Target, an FBA_2 domain-containing protein from Caenorhabditis tropicalis (possibly a single domain of it): MVVDDLVVSKVYPHPIDNKFYESIQVRNSLTFDFISFMDPESPVFSINHICFHGSKWVTKDHLLKFRGRSIAIQGADSIRTDEVIEFIDNWLNGSNTKLEFMCIISHKKPSIVFNKKEIVERFNVFPWDPKKRGARFNCIQTMGMSSLIDPLDCTQGMDIERKSDGMLATIMMEDFHFRFYIDPITTT

Starting binder, a 63-residue minibinder: MKKVKKKEEGGFVIFSFYFEPGAVITDEDLELMLESIRTKQPTVPEIEEPTEDDPVITVREPN

In silico complex, binder last:
Amino acid sequence: MVVDDLVVSKVYPHPIDNKFYESIQVRNSLTFDFISFMDPESPVFSINHICFHGSKWVTKDHLLKFRGRSIAIQGADSIRTDEVIEFIDNWLNGSNTKLEFMCIISHKKPSIVFNKKEIVERFNVFPWDPKKRGARFNCIQTMGMSSLIDPLDCTQGMDIERKSDGMLATIMMEDFHFRFYIDPITTT
Amino acid sequence: MKKVKKKEEGGFVIFSFYFEPGAVITDEDLELMLESIRTKQPTVPEIEEPTEDDPVITVREPN
């Protein structure tokens, strides 16, 4: 059975059995709340746009193996600076041309989850250059109706270039928020 | 499953499947949801009005 969009809300505390998500093919977007562990190989991680909460089971492998266009994860408390560094390395050294947006929001206070200094020390990043990209991320098809993702002015971000194809990504990082925006190739 | 709502908007069909709080969604529930989507018809009669705290599964597809 195929649908365009699926929203699962308030199924707390009994998450839906994963076979439900495997029996419905979602063509465009999936938003879901409090699910049980999903394998990174699940078809859910091939959906174009996914957004989910309550995701303490999320690991770096879920980030590395995401095969869609946009992913937003709230409550991913096991994803920290080291995990996003590995994601960025993987993107720089890989051939993923489908990914457009990643957002990870941690609820793990009071400690700082994402350390910008480690990113600057590890990667060749540079400030916004208006000759290379626009000031705003064009995210019309991603989490378009998601309240978890603010449309952001990307002029304060750190840019990084993938040498294999010249693709540009913008890193927006705060203590509890990691955002990774990629200019789509289709604009060239 | 507590209630099924069907709505048509802008060339899309929208189904909302409501459950009791804390419900376990069964294989039978799954089959009823899939049948509603496949036939574009609600398959479960309304039993009671949902509340704002009720779990809901909403799907959208082309009409």
């Amino acid at each position: 059975m195929v649908v365009d969009d699926l929203v699962v809300s308030k199924v707390y505390p009994h998450p839906i059995d994963n076979k439900f998500y495997e029996s419905i093919q979602v063509r465009n977007s999936l938003t879901f709340d409090f699910i049980s562990f999903m394998d990174p190989e699940s078809p859910v991680f091939s959906i174009n746009h996914i957004c989910f909460h309550g995701s303490k089971w999320v690991t770096k492998d879920h980030l590395l193996k995401f095969r869609g266009r946009s992913i937003a994860i709230q409550g991913a408390d096991s994803i920290r600076t080291d995990e996003v560094i590995e994601f960025i390395d993987n993107w720089l050294n890989g051939s993923n041309t489908k990914l457009e947006f990643m957002c990870i929001i941690s609820h793990k206070k009071p400690s700082i989850v994402f350390n910008k200094k480690e990113i600057v020390e590890r990667f060749n990043v540079f400030p916004w250059d208006p000759k290379k990209r626009g000031a705003r991320f064009n995210c019309i098809q991603t989490m378009g109706m998601s309240s978890l993702i603010d449309p952001l002015d990307c002029t304060q971000g750190m840019d990084i270039e993938r040498k294999s194809d010249g693709m540009l990504a913008t890193i927006m990082m705060e203590d509890f928020h990691f955002r990774f925006y990629i200019d789509p190739i289709t604009t060239t | 499953m507590k209630k099924v709502k069907k709505k048509e908007e802008g060339g899309f069909v929208i189904f909302s499947f409501y459950f009791e709080p804390g419900a376990v969604i069964t294989d039978e529930d799954l089959e009823l949801m899939l049948e509603s989507i496949r036939t574009k018809q609600p398959t479960v009669p309304e039993i009671e009005e949902p509340t704002e705290d009720d779990p809901v599964i909403t799907v959208r597809e082309p009409n």

The site centers on the target's N-terminal strand, D4 to S9, which pairs with the binder's third strand. The binder's first helix lies against target M1, F20 and I24, while its loops reach target K10, V11, H14 and I16. All structures and binding effects here, however plausible, are computed rather than measured.

Each candidate is made from the incumbent, the best design so far, and compared with it. Mutations always refer to the binder.

## Candidate 1

I37V shortens a helix residue that packs against target M1. R60H replaces an arginine that forms a salt bridge with target D5 and backbone hydrogen bonds with D4 and D5.

The result is a large predicted loss, with no reliable placement of the binder. Histidine is shorter than arginine and mostly neutral, so losing the charge pair may contribute, though the two mutations cannot be separated.

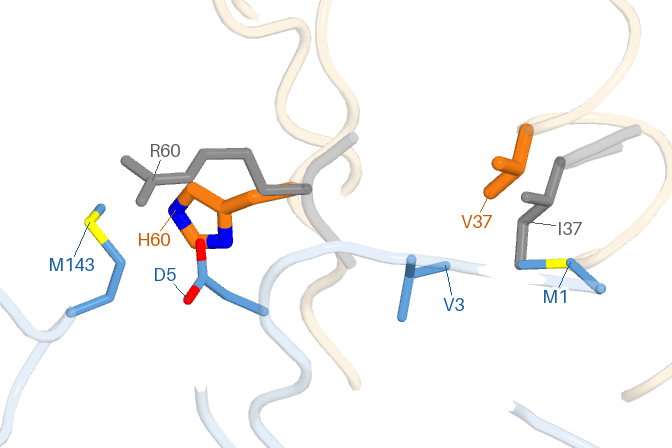
R60H and I37V near target M1, V3, D5 and M143, with old side chains gray, new ones orange and target residues blue. Dashes in these pictures mark polar contacts in a single prediction; the description keeps to bonds found in a majority of the models.

## Candidate 2

I37Y puts an aromatic ring at the contact with target M1. V56L alters a strand residue whose backbone bonds to target S9.

Computed binding goes down sharply, and the complex has no dependable geometry. Tyrosine may be too bulky here, or leucine, which favors strands less than valine does, may loosen the pairing.

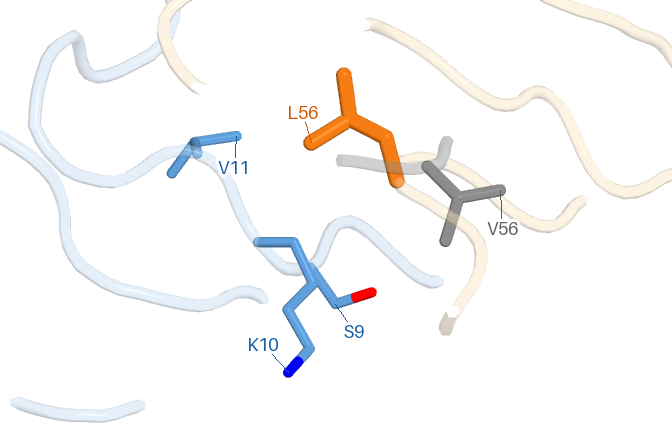
V56L beside target S9, K10 and V11.

## Candidate 3

L30H, L34T and I57T make hydrophobic positions more polar. L30 rests on target F20, L34 on M1 and I24, and I57 on V8 and F20.

This candidate badly underperforms in silico and finds no convincing pose. Together, the mutations probably strip away the nonpolar surface that covers the target's greasy patch.

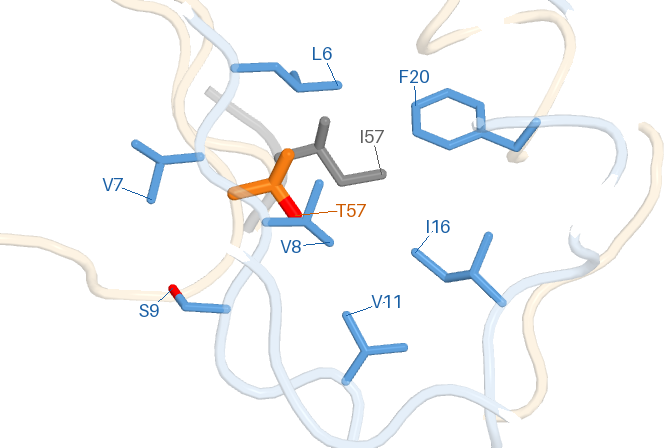
I57T among target residues including V8, I16 and F20.

## Candidate 4

G22T changes a loop glycine whose backbone bonds to target H14, and I25Y enlarges a contact with target I16. T58D places a charge on a strand residue paired with target V7.

The combination is computed to be highly unfavorable, leaving the binding mode uncertain. Threonine restricts a loop more than glycine, tyrosine needs room, and aspartate is a poor strand former. Any of these could be responsible.

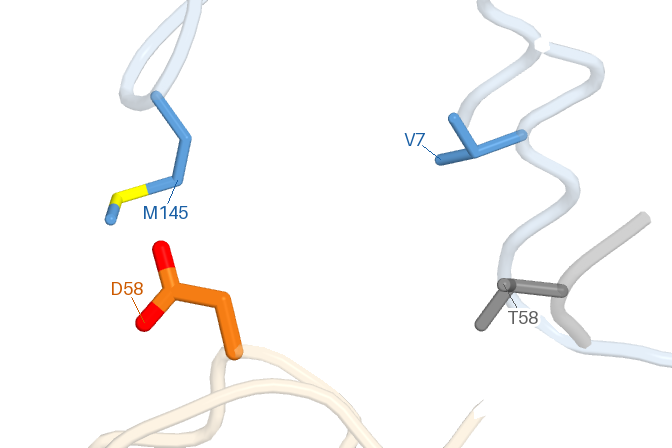
T58D near target V7 and M145, with the variant laid onto the earlier design's pose.

## Candidate 5

F12L replaces a ring that only grazes target D4. T58H changes the residue whose backbone pairs with target V7.

The candidate is predicted to bind worse. L12 has no lasting contact with the target, while H58 keeps the backbone bond and also packs against V7. These contacts do not readily explain the loss.

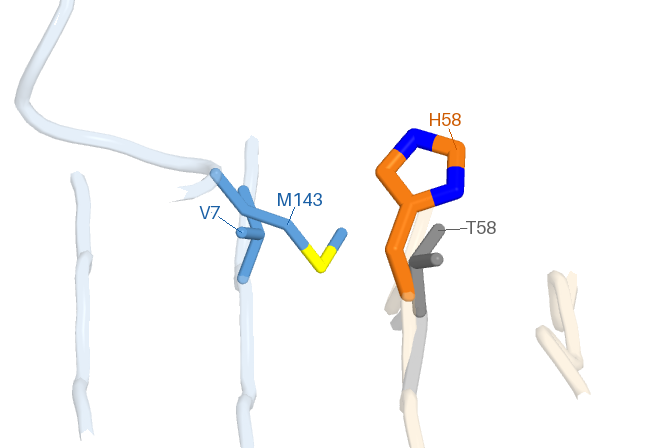
T58H with target V7 and M143.

## Candidate 6

A23S adds a hydroxyl to a loop residue that brushes target H14. P62K replaces a proline lying against target D4 at the end of the pairing strand.

Computed binding goes up, and this becomes the incumbent. S23 still only brushes H14, K62 makes a backbone hydrogen bond to D4, and binder I57 loses contact with target F20. Lysine offers the backbone NH that proline lacks and brings positive charge near an acidic stretch. Either might help, although P62K is not tested alone.

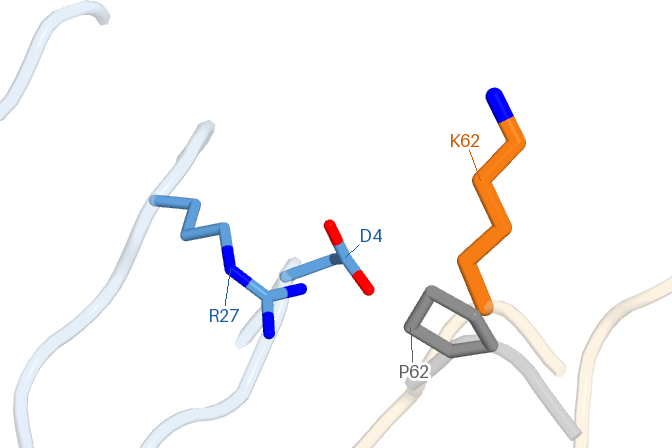
P62K near target D4 and R27.

## Candidate 7

M33Y changes a helix residue that packs against target F20. K62N replaces the lysine whose backbone bonds to target D4.

A steep predicted loss follows, with no trustworthy pose. A rigid ring may fit against F20 less easily than flexible methionine, and asparagine gives up the positive charge. The incumbent keeps M33 and K62.

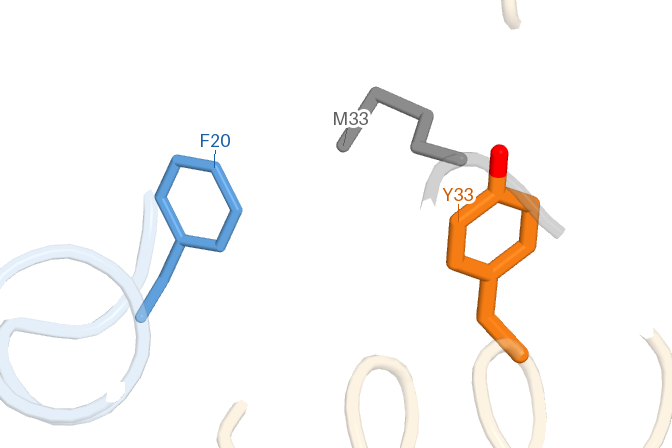
M33Y beside target F20, with the variant laid onto the earlier design's pose.

## Candidate 8

I25A trims a loop side chain that, in the incumbent, packs against target V11 and I16. D54E lengthens an acid that scarcely reaches target K10.

The pair is predicted to bind much worse. A25 leaves V11 and only skims I16, while E54 remains marginal at K10. Elsewhere, binder I37 gains target V3 and binder T58 loses target M143. Lost hydrophobic packing at position 25 is the likeliest cause.

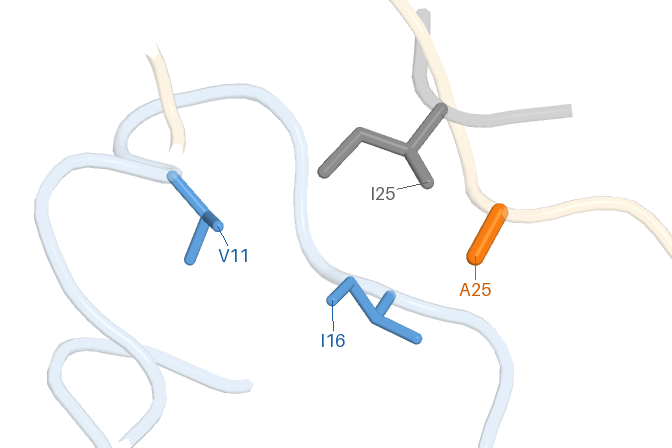
I25A with target V11 and I16.

## Candidate 9

S36I changes a helix residue with no persistent target contact. E61Y replaces a glutamate that lightly touches target V2 and D4.

The candidate outperforms the incumbent in silico and takes its place. I36 stays off the target, whereas Y61 packs against V3. Swapping an acid near the acidic D4 for a ring that can cover a valine makes chemical sense, though I36 could contribute indirectly.

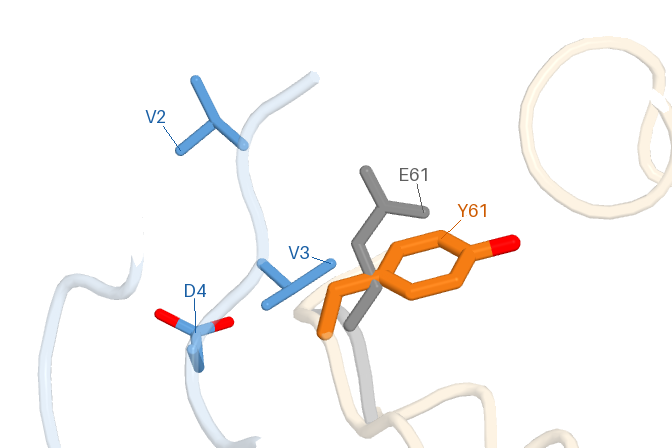
E61Y near target V2, V3 and D4.

## Candidate 10

I57M, T58I and R60I all fall on the pairing strand. I57 packs against target V8 and I16, T58 pairs with V7, and R60 bonds to D4 and D5, including the salt bridge. T58 and R60 also touch target M143.

Computed binding falls a long way. M57 adds a contact with F20, but the strand slips by about two residues, so that I58 pairs with target S9 and I60 with V7. Binder G22, E52 and P55 lose their holds on target H14 and K10, and binder D27 approaches the like-charged target D17. The salt bridge may have helped fix the register, meaning which residues pair across the strands.

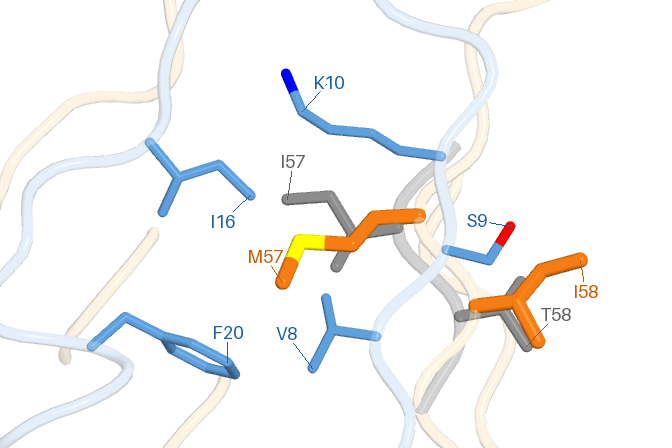
I57M and T58I near target V8, S9, I16 and F20, with the old binder laid onto the new pose.

## Candidate 11

M33R puts a charge at the contact with target F20. R38H shortens a helix residue that packs against target M1 in the incumbent.

These mutations are computed to be strongly unfavorable. R33 makes no stable target contact, H38 hardly reaches M1, and binder G22 loses its bond to target H14. The helix probably suffers from giving up packing at both positions.

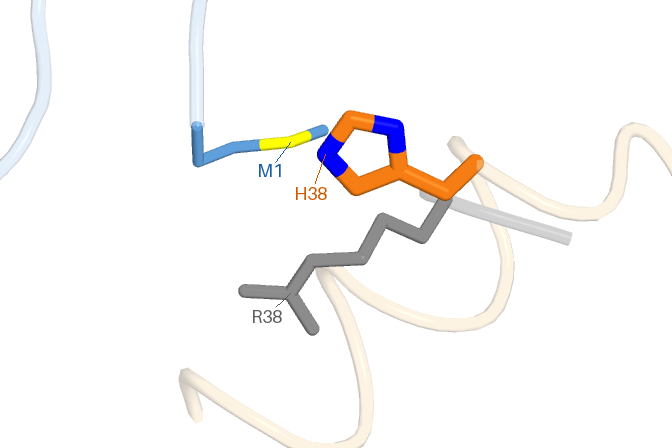
R38H beside target M1.

## Candidate 12

I37V again shortens the contact with target M1. It now comes with R60F, which replaces the arginine that bridges to target D5 and touches M143.

The outcome is a predicted loss. V37 still packs against M1. F60 keeps the backbone bonds and lies against D5 and M143, while binder T58 loses M143. The register can therefore survive without arginine, but a ring seems an incomplete substitute for the salt bridge.

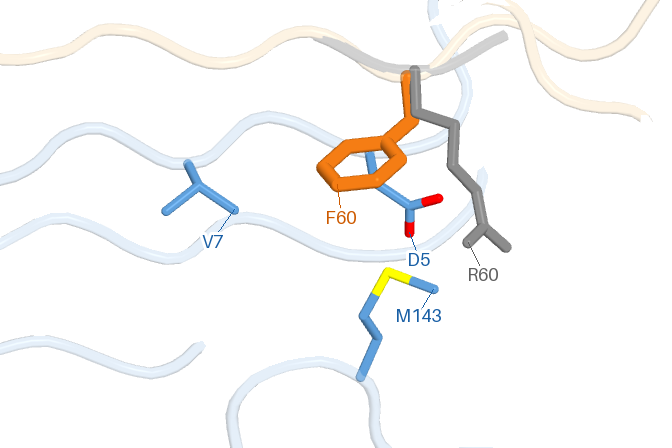
R60F with target D5, V7 and M143.

## Candidate 13

L30V shrinks a helix residue touching target I16 and F20. R60H once more removes the salt-bridge partner of target D5.

This candidate underperforms in silico. V30 retains only F20, and the binder shifts so that H60 pairs with target V7. Binder E31 gains a salt bridge to target K19, but contacts with target M1, K10 and H14 are lost, and binder D27 nears target D17. The slip resembles that of candidate 10, again suggesting that R60 helps anchor the strand.

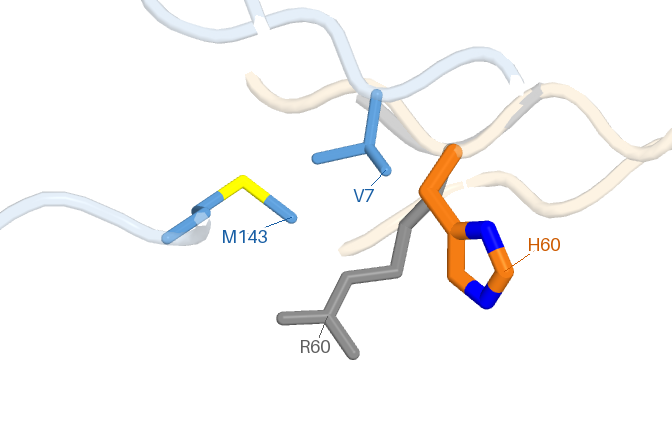
R60H near target V7 and M143, with the old binder laid onto the new pose.

## Candidate 14

I57P replaces the residue packed against target V8 and I16. T58V removes the hydroxyl from the residue that pairs with target V7 and touches M143.

Predicted binding is far worse, and no credible pose emerges. Proline is the main suspect, since it distorts a strand and cannot donate a backbone hydrogen bond.

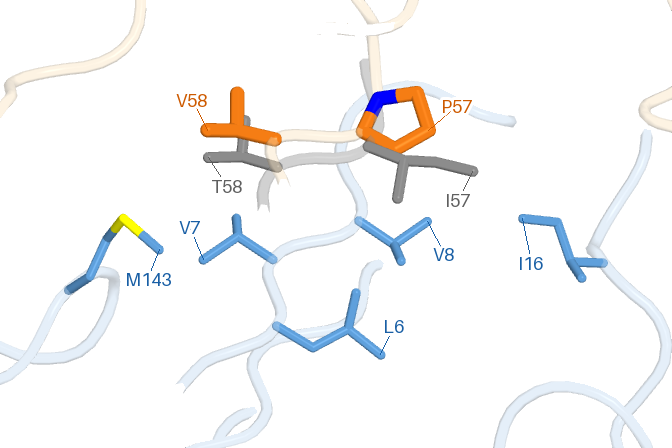
I57P and T58V near target V7, V8, I16 and M143, with the variant laid onto the earlier design's pose.

## Candidate 15

V13I and I47V alter a strand residue and a loop residue, neither in regular contact with the target. I37M changes the helix contact with target M1.

The three bring a predicted gain and form the new incumbent. M37 still packs against M1, while binder L34 regains target I24 and binder Y61 now reaches target M1. Flexible methionine may let this corner settle more closely, though the other two mutations could help by adjusting the binder's own packing.

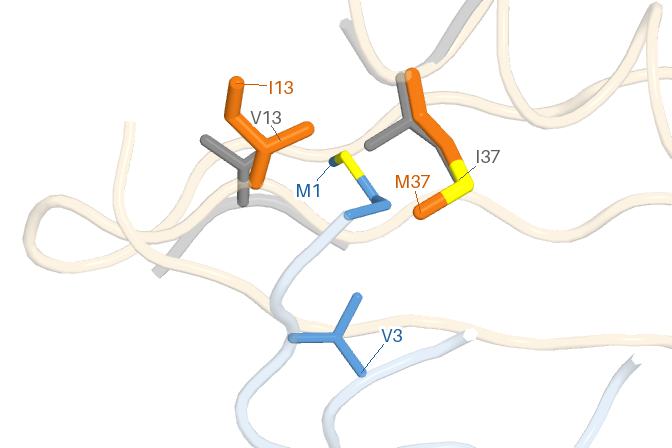
I37M and V13I near target M1 and V3.

## Candidate 16

M37I and Y61E restore two starting residues. M37 packs against target M1, and Y61 against M1 and V3.

Computed binding goes down. I37 keeps M1 and binder R60 adds packing on target D5, but E61 makes only glancing contact with V2 and D4. Together with candidate 9, this points toward a benefit from tyrosine, without isolating it.

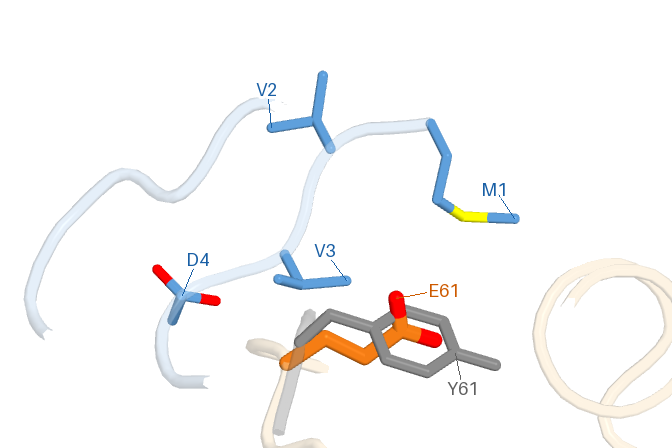
Y61E with target M1, V2, V3 and D4.

## What the target favors

The best design is candidate 15: MKKVKKKEEGGFIIFSFYFEPGSVITDEDLELMLEIMRTKQPTVPEVEEPTEDDPVITVRYKN

It carries V13I, A23S, S36I, I37M, I47V, E61Y and P62K. It is predicted to bind far better than the starting binder, with a confidently modelled interface.

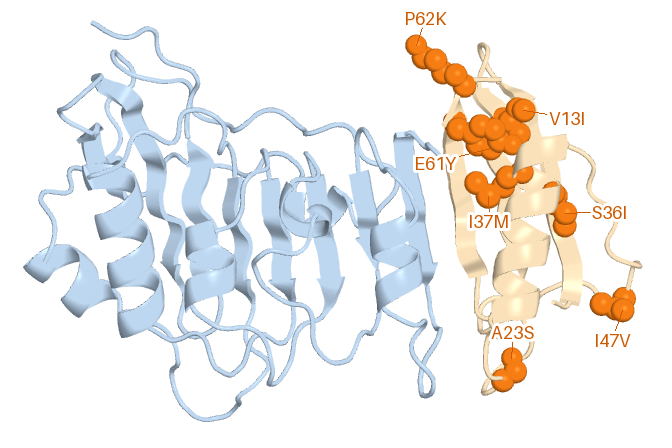
The final complex, with the target pale blue, the binder pale orange and side chains that differ from the start as orange spheres.

The predictions favor a binder strand, positions 56 to 62, paired in register with target D4 to S9. They favor arginine at 60 for target D5, threonine at 58 beside V7 and M143, tyrosine at 61 over M1 and V3, and lysine at 62 near D4.

Next to that strand, the target's nonpolar surface appears to want aliphatic partners: I25 and I57 for target I16, with I57 also covering V8, L30 and M33 for F20, and L34 and M37 for M1, with L34 also reaching I24. The backbones of binder G22 and E52 add bonds to target H14 and K10.

The changes to avoid, by these predictions, are replacing R60, putting proline or aspartate in the middle of the pairing strand, and making the hydrophobic contacts small, polar or charged. Tyrosine at 25, 33 or 37 also appears only in candidates with large predicted losses. Because every candidate combines mutations, each single-position preference remains an inference.